# Reading a nanobody interface, edit by edit

The target is a tetratricopeptide repeat protein from Campylobacter, or possibly one domain of it. The binding site lies across its helices, where leucines and aromatic side chains mix with small, polar and charged residues.

The target sequence: MQKDLMSCYAGFGDTLYKMGDFNGAYVKHAVAFGICEEVFGTDGVNLLRAKYYALMAGDLAGLGNKKEALQNYEKALKIANKILEKNGDKHAKSLKAELESKIKEL

The binder is a nanobody of 124 residues, which starts as: EVQLVESGGGVVQPGGSLRLSCAASGFTVSIAYMEWVRQAPGKGPEWVSSIFGSIGETLYADSVKGRFTISRDNSKNTLYLQMNSLRPEDTALYYCARGVFMHGYDFGGDDYYSSQGTLVTVSS

The two are predicted to dock like this:
Amino acid sequence: MQKDLMSCYAGFGDTLYKMGDFNGAYVKHAVAFGICEEVFGTDGVNLLRAKYYALMAGDLAGLGNKKEALQNYEKALKIANKILEKNGDKHAKSLKAELESKIKEL
Amino acid sequence: EVQLVESGGGVVQPGGSLRLSCAASGFTVSIAYMEWVRQAPGKGPEWVSSIFGSIGETLYADSVKGRFTISRDNSKNTLYLQMNSLRPEDTALYYCARGVFMHGYDFGGDDYYSSQGTLVTVSS
């Protein structure tokens, strides 16, 4: 139930982003992030939290809020790096590469 | 096992209407993120419409807004797409999906399930 709700809000945010509604996307992604923290905790080292920071950063970048976008990309990157140092996770590696590209384009 | 079975495609004249159905099993449509996607011959997939289950909101691609309506019947666990004022450019294979779309970030994407598709041809 909570995971389905999280998925719906994440998908809603993604769709609004594709339509150019970056403020709406941010709001929906932030709701999904809050649910993620309720379900999986706030311990800081899981890939899902990193992905939500990256989504919110993209929304903020779309709004022209470069400082806030960078802050969220950096939070995502910190988590991805910590996962990579621990176990070499290929999904964390892929996310890290994408984050670095996004940061460069700010 | 998750299954999505679509129906309702066919040949229709420009300006005509069709209703597509997508019967789901293995999960509950009313709480799921569901979407319709179309793929014209030789083209990549194009998102058409989404319904965000437990939220109840709907969104449409600009190309179909005002002409297409996504809906569901929770008692039949079925997703619908009502297509009105059809145009030749709507010709495509239409399929329904339970989405986990995340801006191209890998979100654990093995939870994406789609139907095989039903052909809609709009021609005079």

All structures and binding changes here are computational predictions, and none has been observed in an experiment. Numbering runs sequentially along each chain, without an antibody scheme.

In the starting model, the binder's second loop (CDR2) and its neighbors cover the target helix around Phe12 and Thr15, while the long third loop (CDR3) reaches toward target Leu48 and Tyr52. Each trial edits the best design so far, called the reference, and is compared with it.

## 1. Leu59Thr

Would the Leu59Thr variant bind better or worse than the reference? Worse, the model predicts. Binder Leu59, just past CDR2, rests against target Phe12, Thr15, Leu16 and Met19, a mostly hydrophobic patch. Threonine is shorter and more polar, so it probably covers that patch poorly, although the variant cannot be placed reliably enough to tell. Leucine stays.

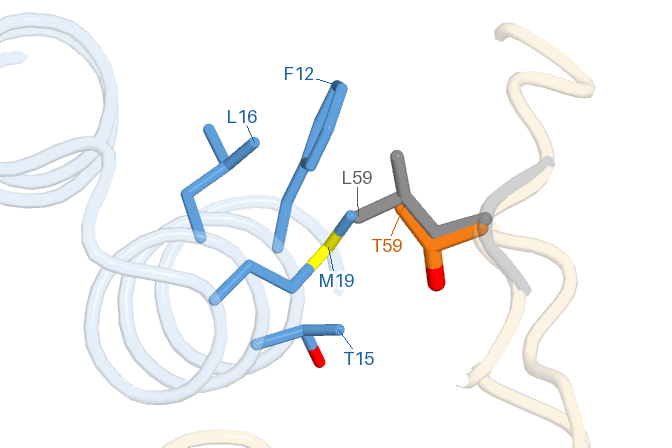
Leu59Thr laid onto the earlier pose, with the old side chain gray, the new one orange, and target Phe12, Thr15, Leu16 and Met19 blue. Only one of the repeated predictions is pictured each time, with dashes for its possible hydrogen bonds; a bond that most other predictions lack is treated as absent in the text.

## 2. Phe52Glu

What would you expect from Phe52Glu? Expect weaker binding, according to the model. In CDR2, binder Phe52 lies over target Cys8, Gly11, Phe12 and Thr15. Glycine has no side chain, which leaves room for a ring to settle close to the helix. Glutamate would likely bury a charge there without a partner, and the variant's position is uncertain. The edit is dropped.

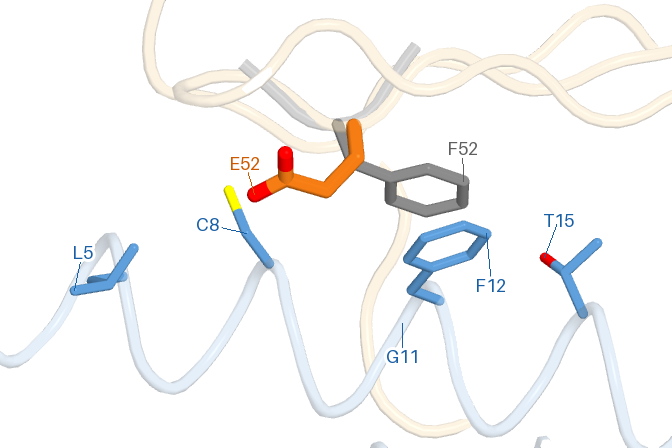
Phe52Glu beside target Leu5, Cys8, Gly11, Phe12 and Thr15.

## 3. Phe52Ile and Leu59His

Do Phe52Ile and Leu59His undermine what the reference does well? Yes, predicted binding falls. Both original residues touch target Phe12 and Thr15, and no dependable arrangement emerges for their replacements. Isoleucine lacks the flat ring and histidine is more polar than leucine, so either could be responsible. Neither is kept.

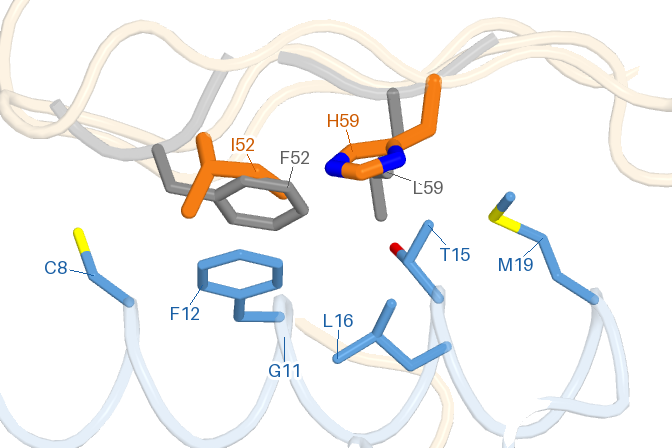
Phe52Ile and Leu59His with target Cys8, Gly11, Phe12, Thr15, Leu16 and Met19.

## 4. Gly99Asn and Phe101Thr

Is the binder improved by Gly99Asn and Phe101Thr? It appears so in the prediction. In CDR3, Gly99 has no lasting contact, whereas Asn99 brushes target Ser7. Binder Phe101 grazes target Ala10, Gly11 and Asp14, and Thr101 sits just as lightly by Ser7, Gly11 and Asp14.

The backbone of binder Met102 also loses its hydrogen bond to target Asp14, so the contacts do not explain the gain. Both edits enter the new reference, and this trial cannot divide the credit.

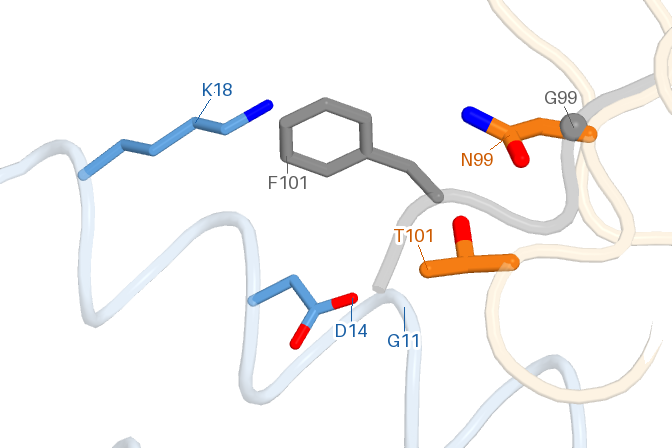
Gly99Asn and Phe101Thr with target Gly11, Asp14 and Lys18.

## 5. Ile55Gly and Tyr105Ile

Is the variant with Ile55Gly and Tyr105Ile worse at binding than the reference? Yes, it is predicted to be far worse, with no trustworthy placement. Ile55 in CDR2 nestles against target Cys8, Tyr9 and Phe12, while Tyr105 in CDR3 has no stable contact in this reference. Removing the isoleucine's hydrophobic bulk seems the likelier cause, but the effects are not separated. Both edits are discarded.

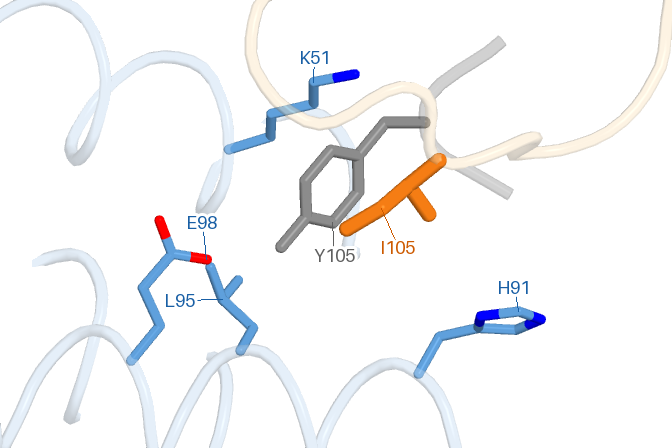
Tyr105Ile with target Lys51, His91, Leu95 and Glu98.

## 6. Val100Gln and Met102Glu

Do Val100Gln and Met102Glu leave the target held more firmly? No, less firmly in the model. Binder Gln100 leans on target Ser7, which valine only skims. However, Glu102 gives up methionine's light touch on target Leu48 and Tyr52, and binder Phe52 loses contact with target Cys8. A charge may suit that leucine and tyrosine surface poorly, though either edit could be at fault. The reference stands.

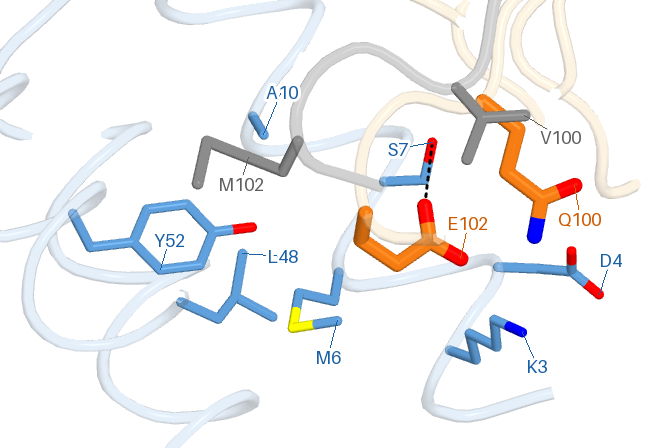
Val100Gln and Met102Glu with target residues including Asp4, Ser7, Ala10, Leu48 and Tyr52.

## 7. Asn99Gly

Would the reversal Asn99Gly bind better or worse than the reference? The prediction is worse. Binder Asn99 therefore contributes in its own right, at least alongside Thr101. Glycine loses only a faint contact with target Ser7, which explains little, but its flexibility may loosen the base of CDR3. Asparagine remains.

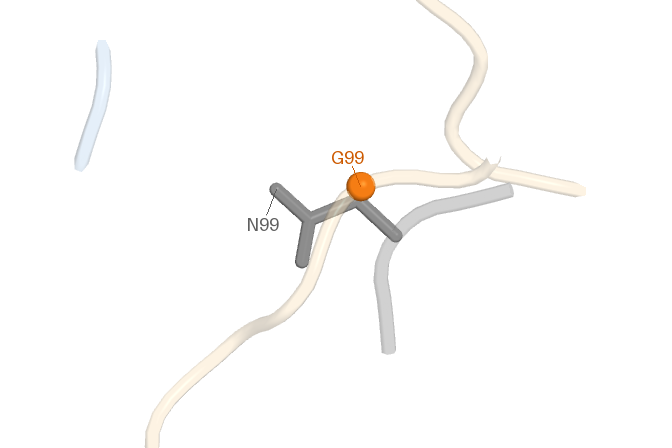
Asn99Gly, with no target residue near enough to be drawn.

## 8. Asp106Leu

What should we expect from Asp106Leu? Roughly unchanged binding, by the model's account. Asp106 in CDR3 has no consistent partner on the target, while leucine settles against target Leu48. The pairing is chemically sensible, but an added hydrophobic contact need not bring a net gain. The reference keeps aspartate.

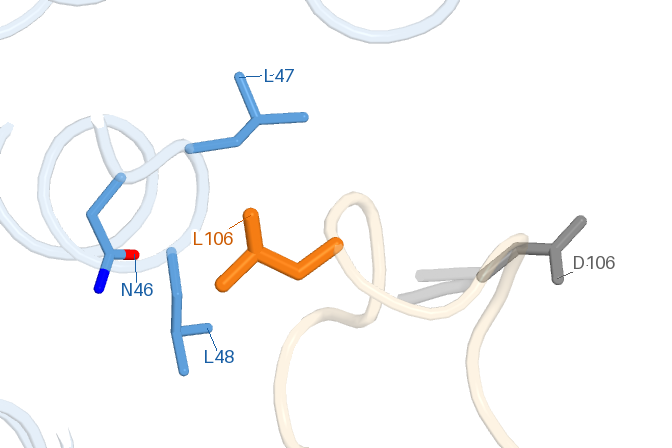
Asp106Leu, with the old binder laid onto the new pose, near target Asn46, Leu47 and Leu48.

## 9. Ala32Lys

Does Ala32Lys undermine the reference? No, it builds on it, with stronger predicted binding. Ala32, in the binder's first loop (CDR1), scarcely reaches target Cys8. The longer, positively charged lysine forms a salt bridge with target Asp4. That pairing probably accounts for the gain, even though binder Phe52 slips away from target Cys8. Lys32 joins the reference.

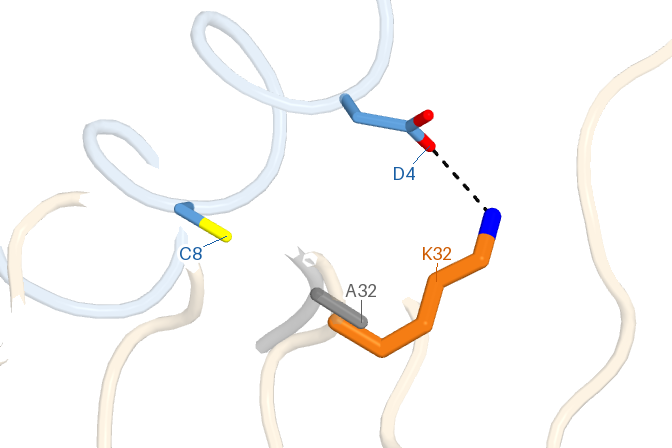
Ala32Lys with target Asp4 and Cys8.

## 10. Phe52Val and Glu57Arg

Is the binder improved by Phe52Val and Glu57Arg? It appears not, as modelled binding worsens sharply. Binder Phe52 covers target Gly11, Phe12 and Thr15, and binder Glu57 also lies against Phe12. Valine shrinks one side chain while arginine reverses the other's charge. Either might disrupt this patch, and the variant's contacts are too uncertain to read. Both are rejected.

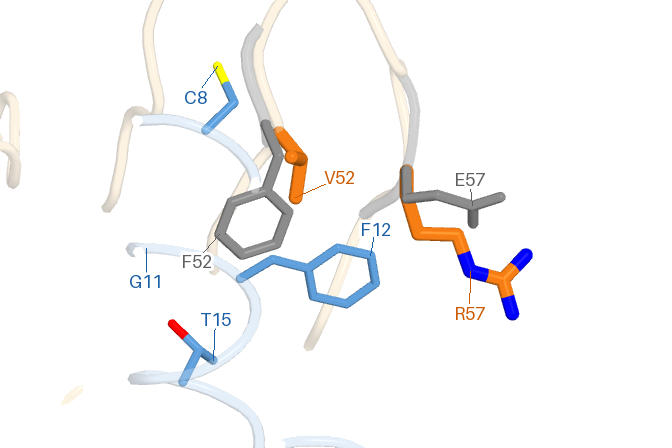
Phe52Val and Glu57Arg with target Cys8, Gly11, Phe12 and Thr15.

## 11. Phe52Arg

Is the Phe52Arg variant a poorer binder than the reference? Yes, far poorer in the prediction, and it finds no convincing position. Arginine has a flat end group, but that group is charged and sits on a flexible chain. It is probably a bad substitute for a nonpolar ring over target Gly11, Phe12 and Thr15. Phenylalanine stays.

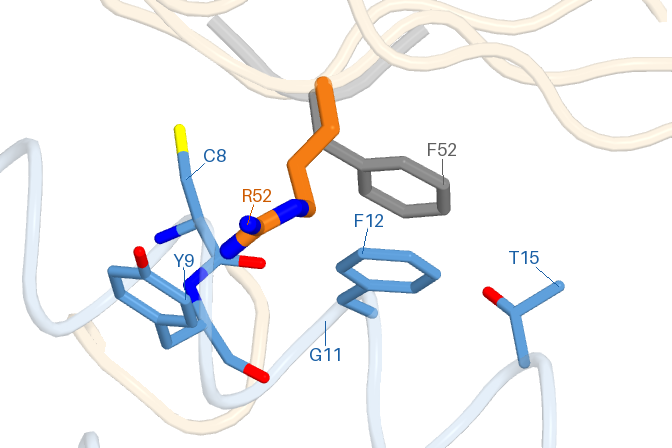
Phe52Arg laid onto the earlier pose, with target Cys8, Tyr9, Gly11, Phe12 and Thr15.

## 12. Phe52Met and Thr101Ser

Do Phe52Met and Thr101Ser give a firmer hold on the target? No, the computed hold is much weaker, and the new geometry is unclear. Methionine removes the ring lying on target Gly11, Phe12 and Thr15. In this reference, binder Thr101 hydrogen bonds to the side chain and backbone of target Ser7 and touches Ala10 and Gly11. Serine retains the hydroxyl but lacks the methyl group. Either loss could matter, and neither edit goes forward.

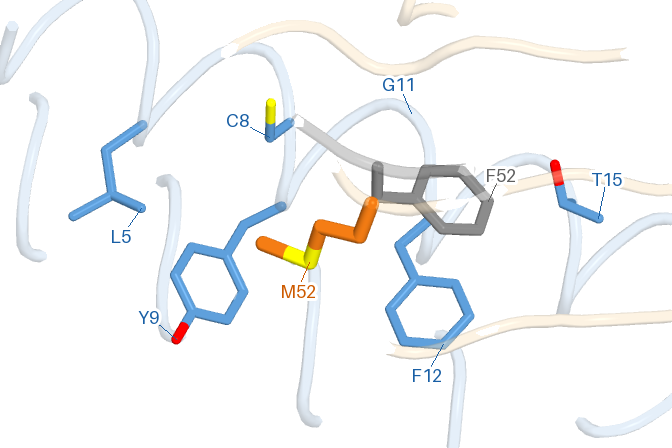
Phe52Met with target Leu5, Cys8, Tyr9, Gly11, Phe12 and Thr15.

## 13. Phe52Met

Would Phe52Met alone bind better or worse than the reference? Far worse, the model says, again without a reliable placement. This edit is enough to cause a large drop, which leaves the effect of Thr101Ser unknown. Methionine is hydrophobic and fairly large, so the surface at target Gly11, Phe12 and Thr15 seems to call for phenylalanine's flat, rigid shape too. The reference is unchanged.

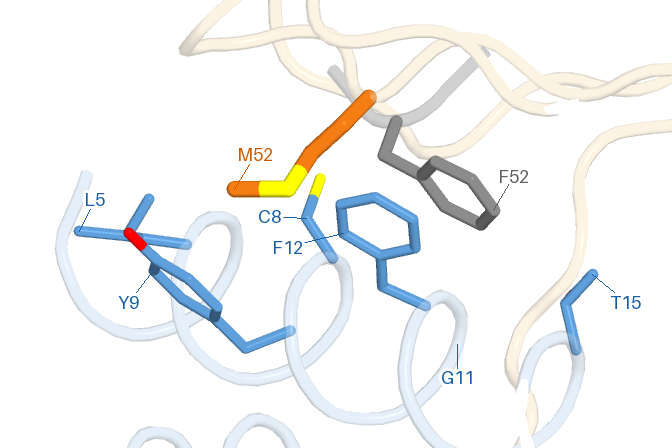
Phe52Met as a single edit, beside target Leu5, Cys8, Tyr9, Gly11, Phe12 and Thr15.

## 14. Thr101Pro

What would you expect from Thr101Pro? Expect stronger binding, on this prediction. Proline gives up threonine's hydrogen bonds to target Ser7 and its contact with Gly11, and fits against Ser7 and Ala10. Meanwhile, binder Asp106 gains a hydrogen bond to target Ser7, and the backbone of binder Met102 regains its bond to target Asp14.

Proline restricts the backbone, so it may hold CDR3 in a shape that helps nearby residues engage. This variant becomes the reference.

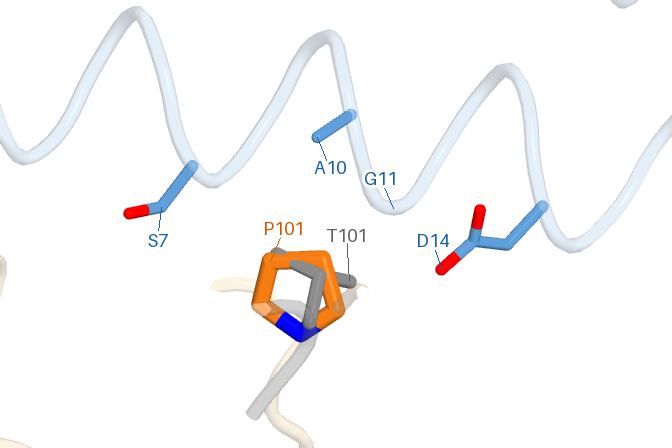
Thr101Pro with target Ser7, Ala10, Gly11 and Asp14.

## 15. Ile55Asp

Does Ile55Asp undermine what the reference does well? Yes, predicted binding drops steeply, and the binder's placement becomes doubtful. Isoleucine sits against target Cys8, Tyr9 and Phe12, where aspartate would probably have to shed water with no positive charge to compensate. This also fits the loss in trial 5, which included glycine here. Isoleucine is retained.

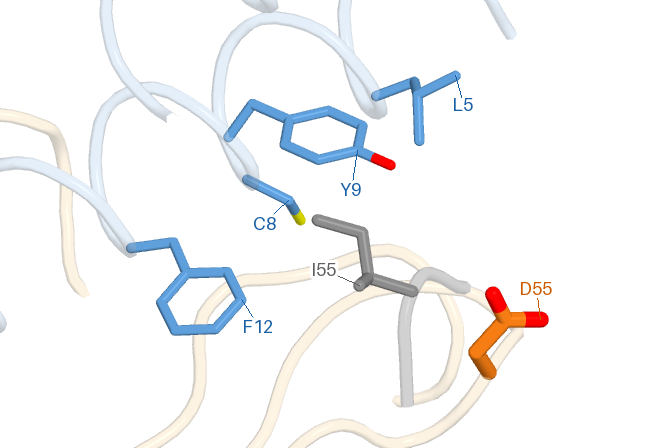
Ile55Asp laid onto the earlier pose, with target Leu5, Cys8, Tyr9 and Phe12.

## 16. Tyr105Phe

Is the binder improved by Tyr105Phe? It appears not, since predicted binding is about the same. Binder Tyr105 now touches target Leu47, Lys51 and His91, and phenylalanine trades His91 for Leu48.

Nearby, binder His103 gains contact with target Leu48 and a backbone hydrogen bond to Lys51. Binder Met102 shifts its packing from target Tyr52 and Leu55 to Asp14, and binder Asp106 loses its bond to target Ser7. These changes may simply cancel. Tyrosine stays.

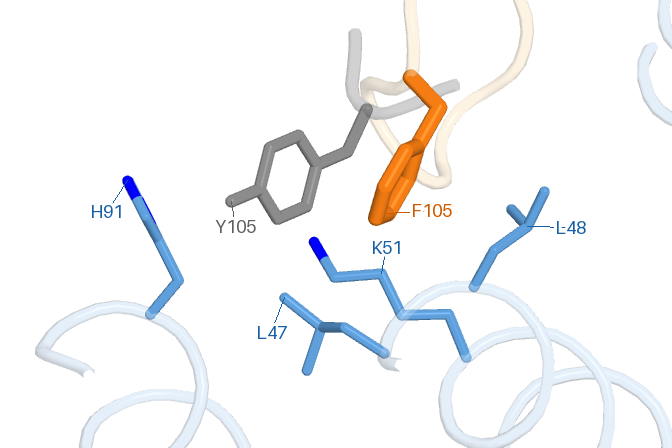
Tyr105Phe with target Leu47, Leu48, Lys51 and His91.

## 17. Tyr33Gly

Is the Tyr33Gly variant worse at binding than the reference? Yes, by a wide predicted margin. Tyr33 in CDR1 lies on target Gly11 and hydrogen bonds to Thr15, whereas glycine merely grazes target Cys8.

Binder Met102 exchanges target Tyr52 for packing against Asp14, and binder His103 and Phe107 pick up target Leu55 and Lys3, respectively. These shifts apparently cannot replace the ring and its hydroxyl, and the edit is dropped.

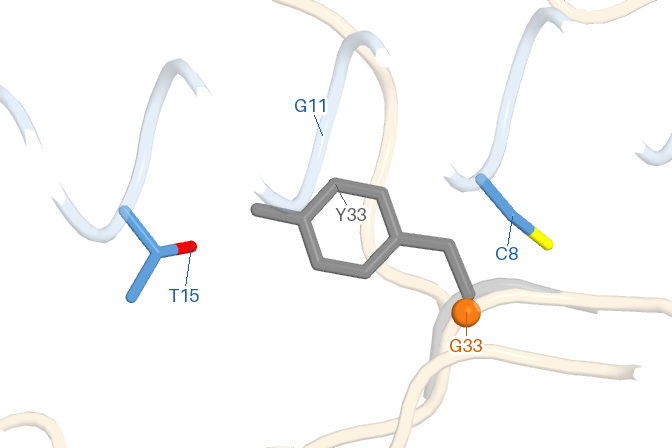
Tyr33Gly with target Cys8, Gly11 and Thr15.

## The resulting design

The best design is the one from trial 14: EVQLVESGGGVVQPGGSLRLSCAASGFTVSIKYMEWVRQAPGKGPEWVSSIFGSIGETLYADSVKGRFTISRDNSKNTLYLQMNSLRPEDTALYYCARNVPMHGYDFGGDDYYSSQGTLVTVSS

It differs from the start by Ala32Lys, Gly99Asn and Phe101Pro. Its predicted binding is far better, and its interface is modelled with confidence.

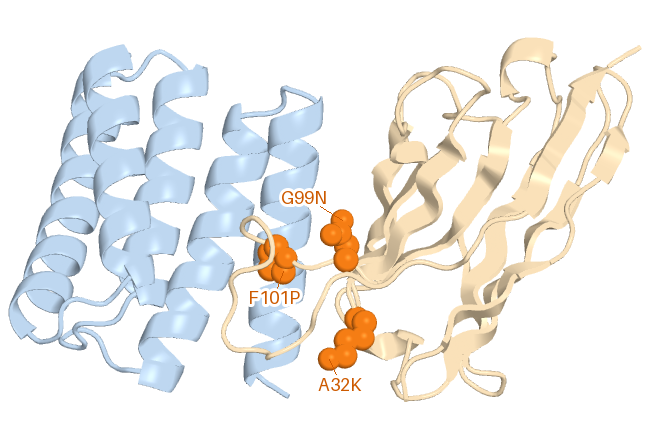
The whole final complex, with the target pale blue, the binder pale orange and the side chains that differ from the start as orange spheres.

## What this target wants from a binder

The predictions favor aromatic and hydrophobic cover for the target helix from Cys8 to Met19. On the binder, that means tyrosine at 33, phenylalanine at 52, and nonpolar side chains such as Ile55 and Leu59. Binder Trp47 also covers this stretch, though no trial tests it.

Around that core, they favor a positive side chain at binder position 32 to pair with target Asp4, along with Asn99 and Pro101, which may shape CDR3. Binder positions 105 and 106 look more forgiving, accepting phenylalanine and leucine, respectively, with little change.

The edits to avoid, according to the model, are those that put charge at binder positions 52 or 55, swap Leu59 for a smaller polar residue, or remove the rings at 33 and 52. At position 52, even a hydrophobic replacement such as methionine is predicted to cost a great deal.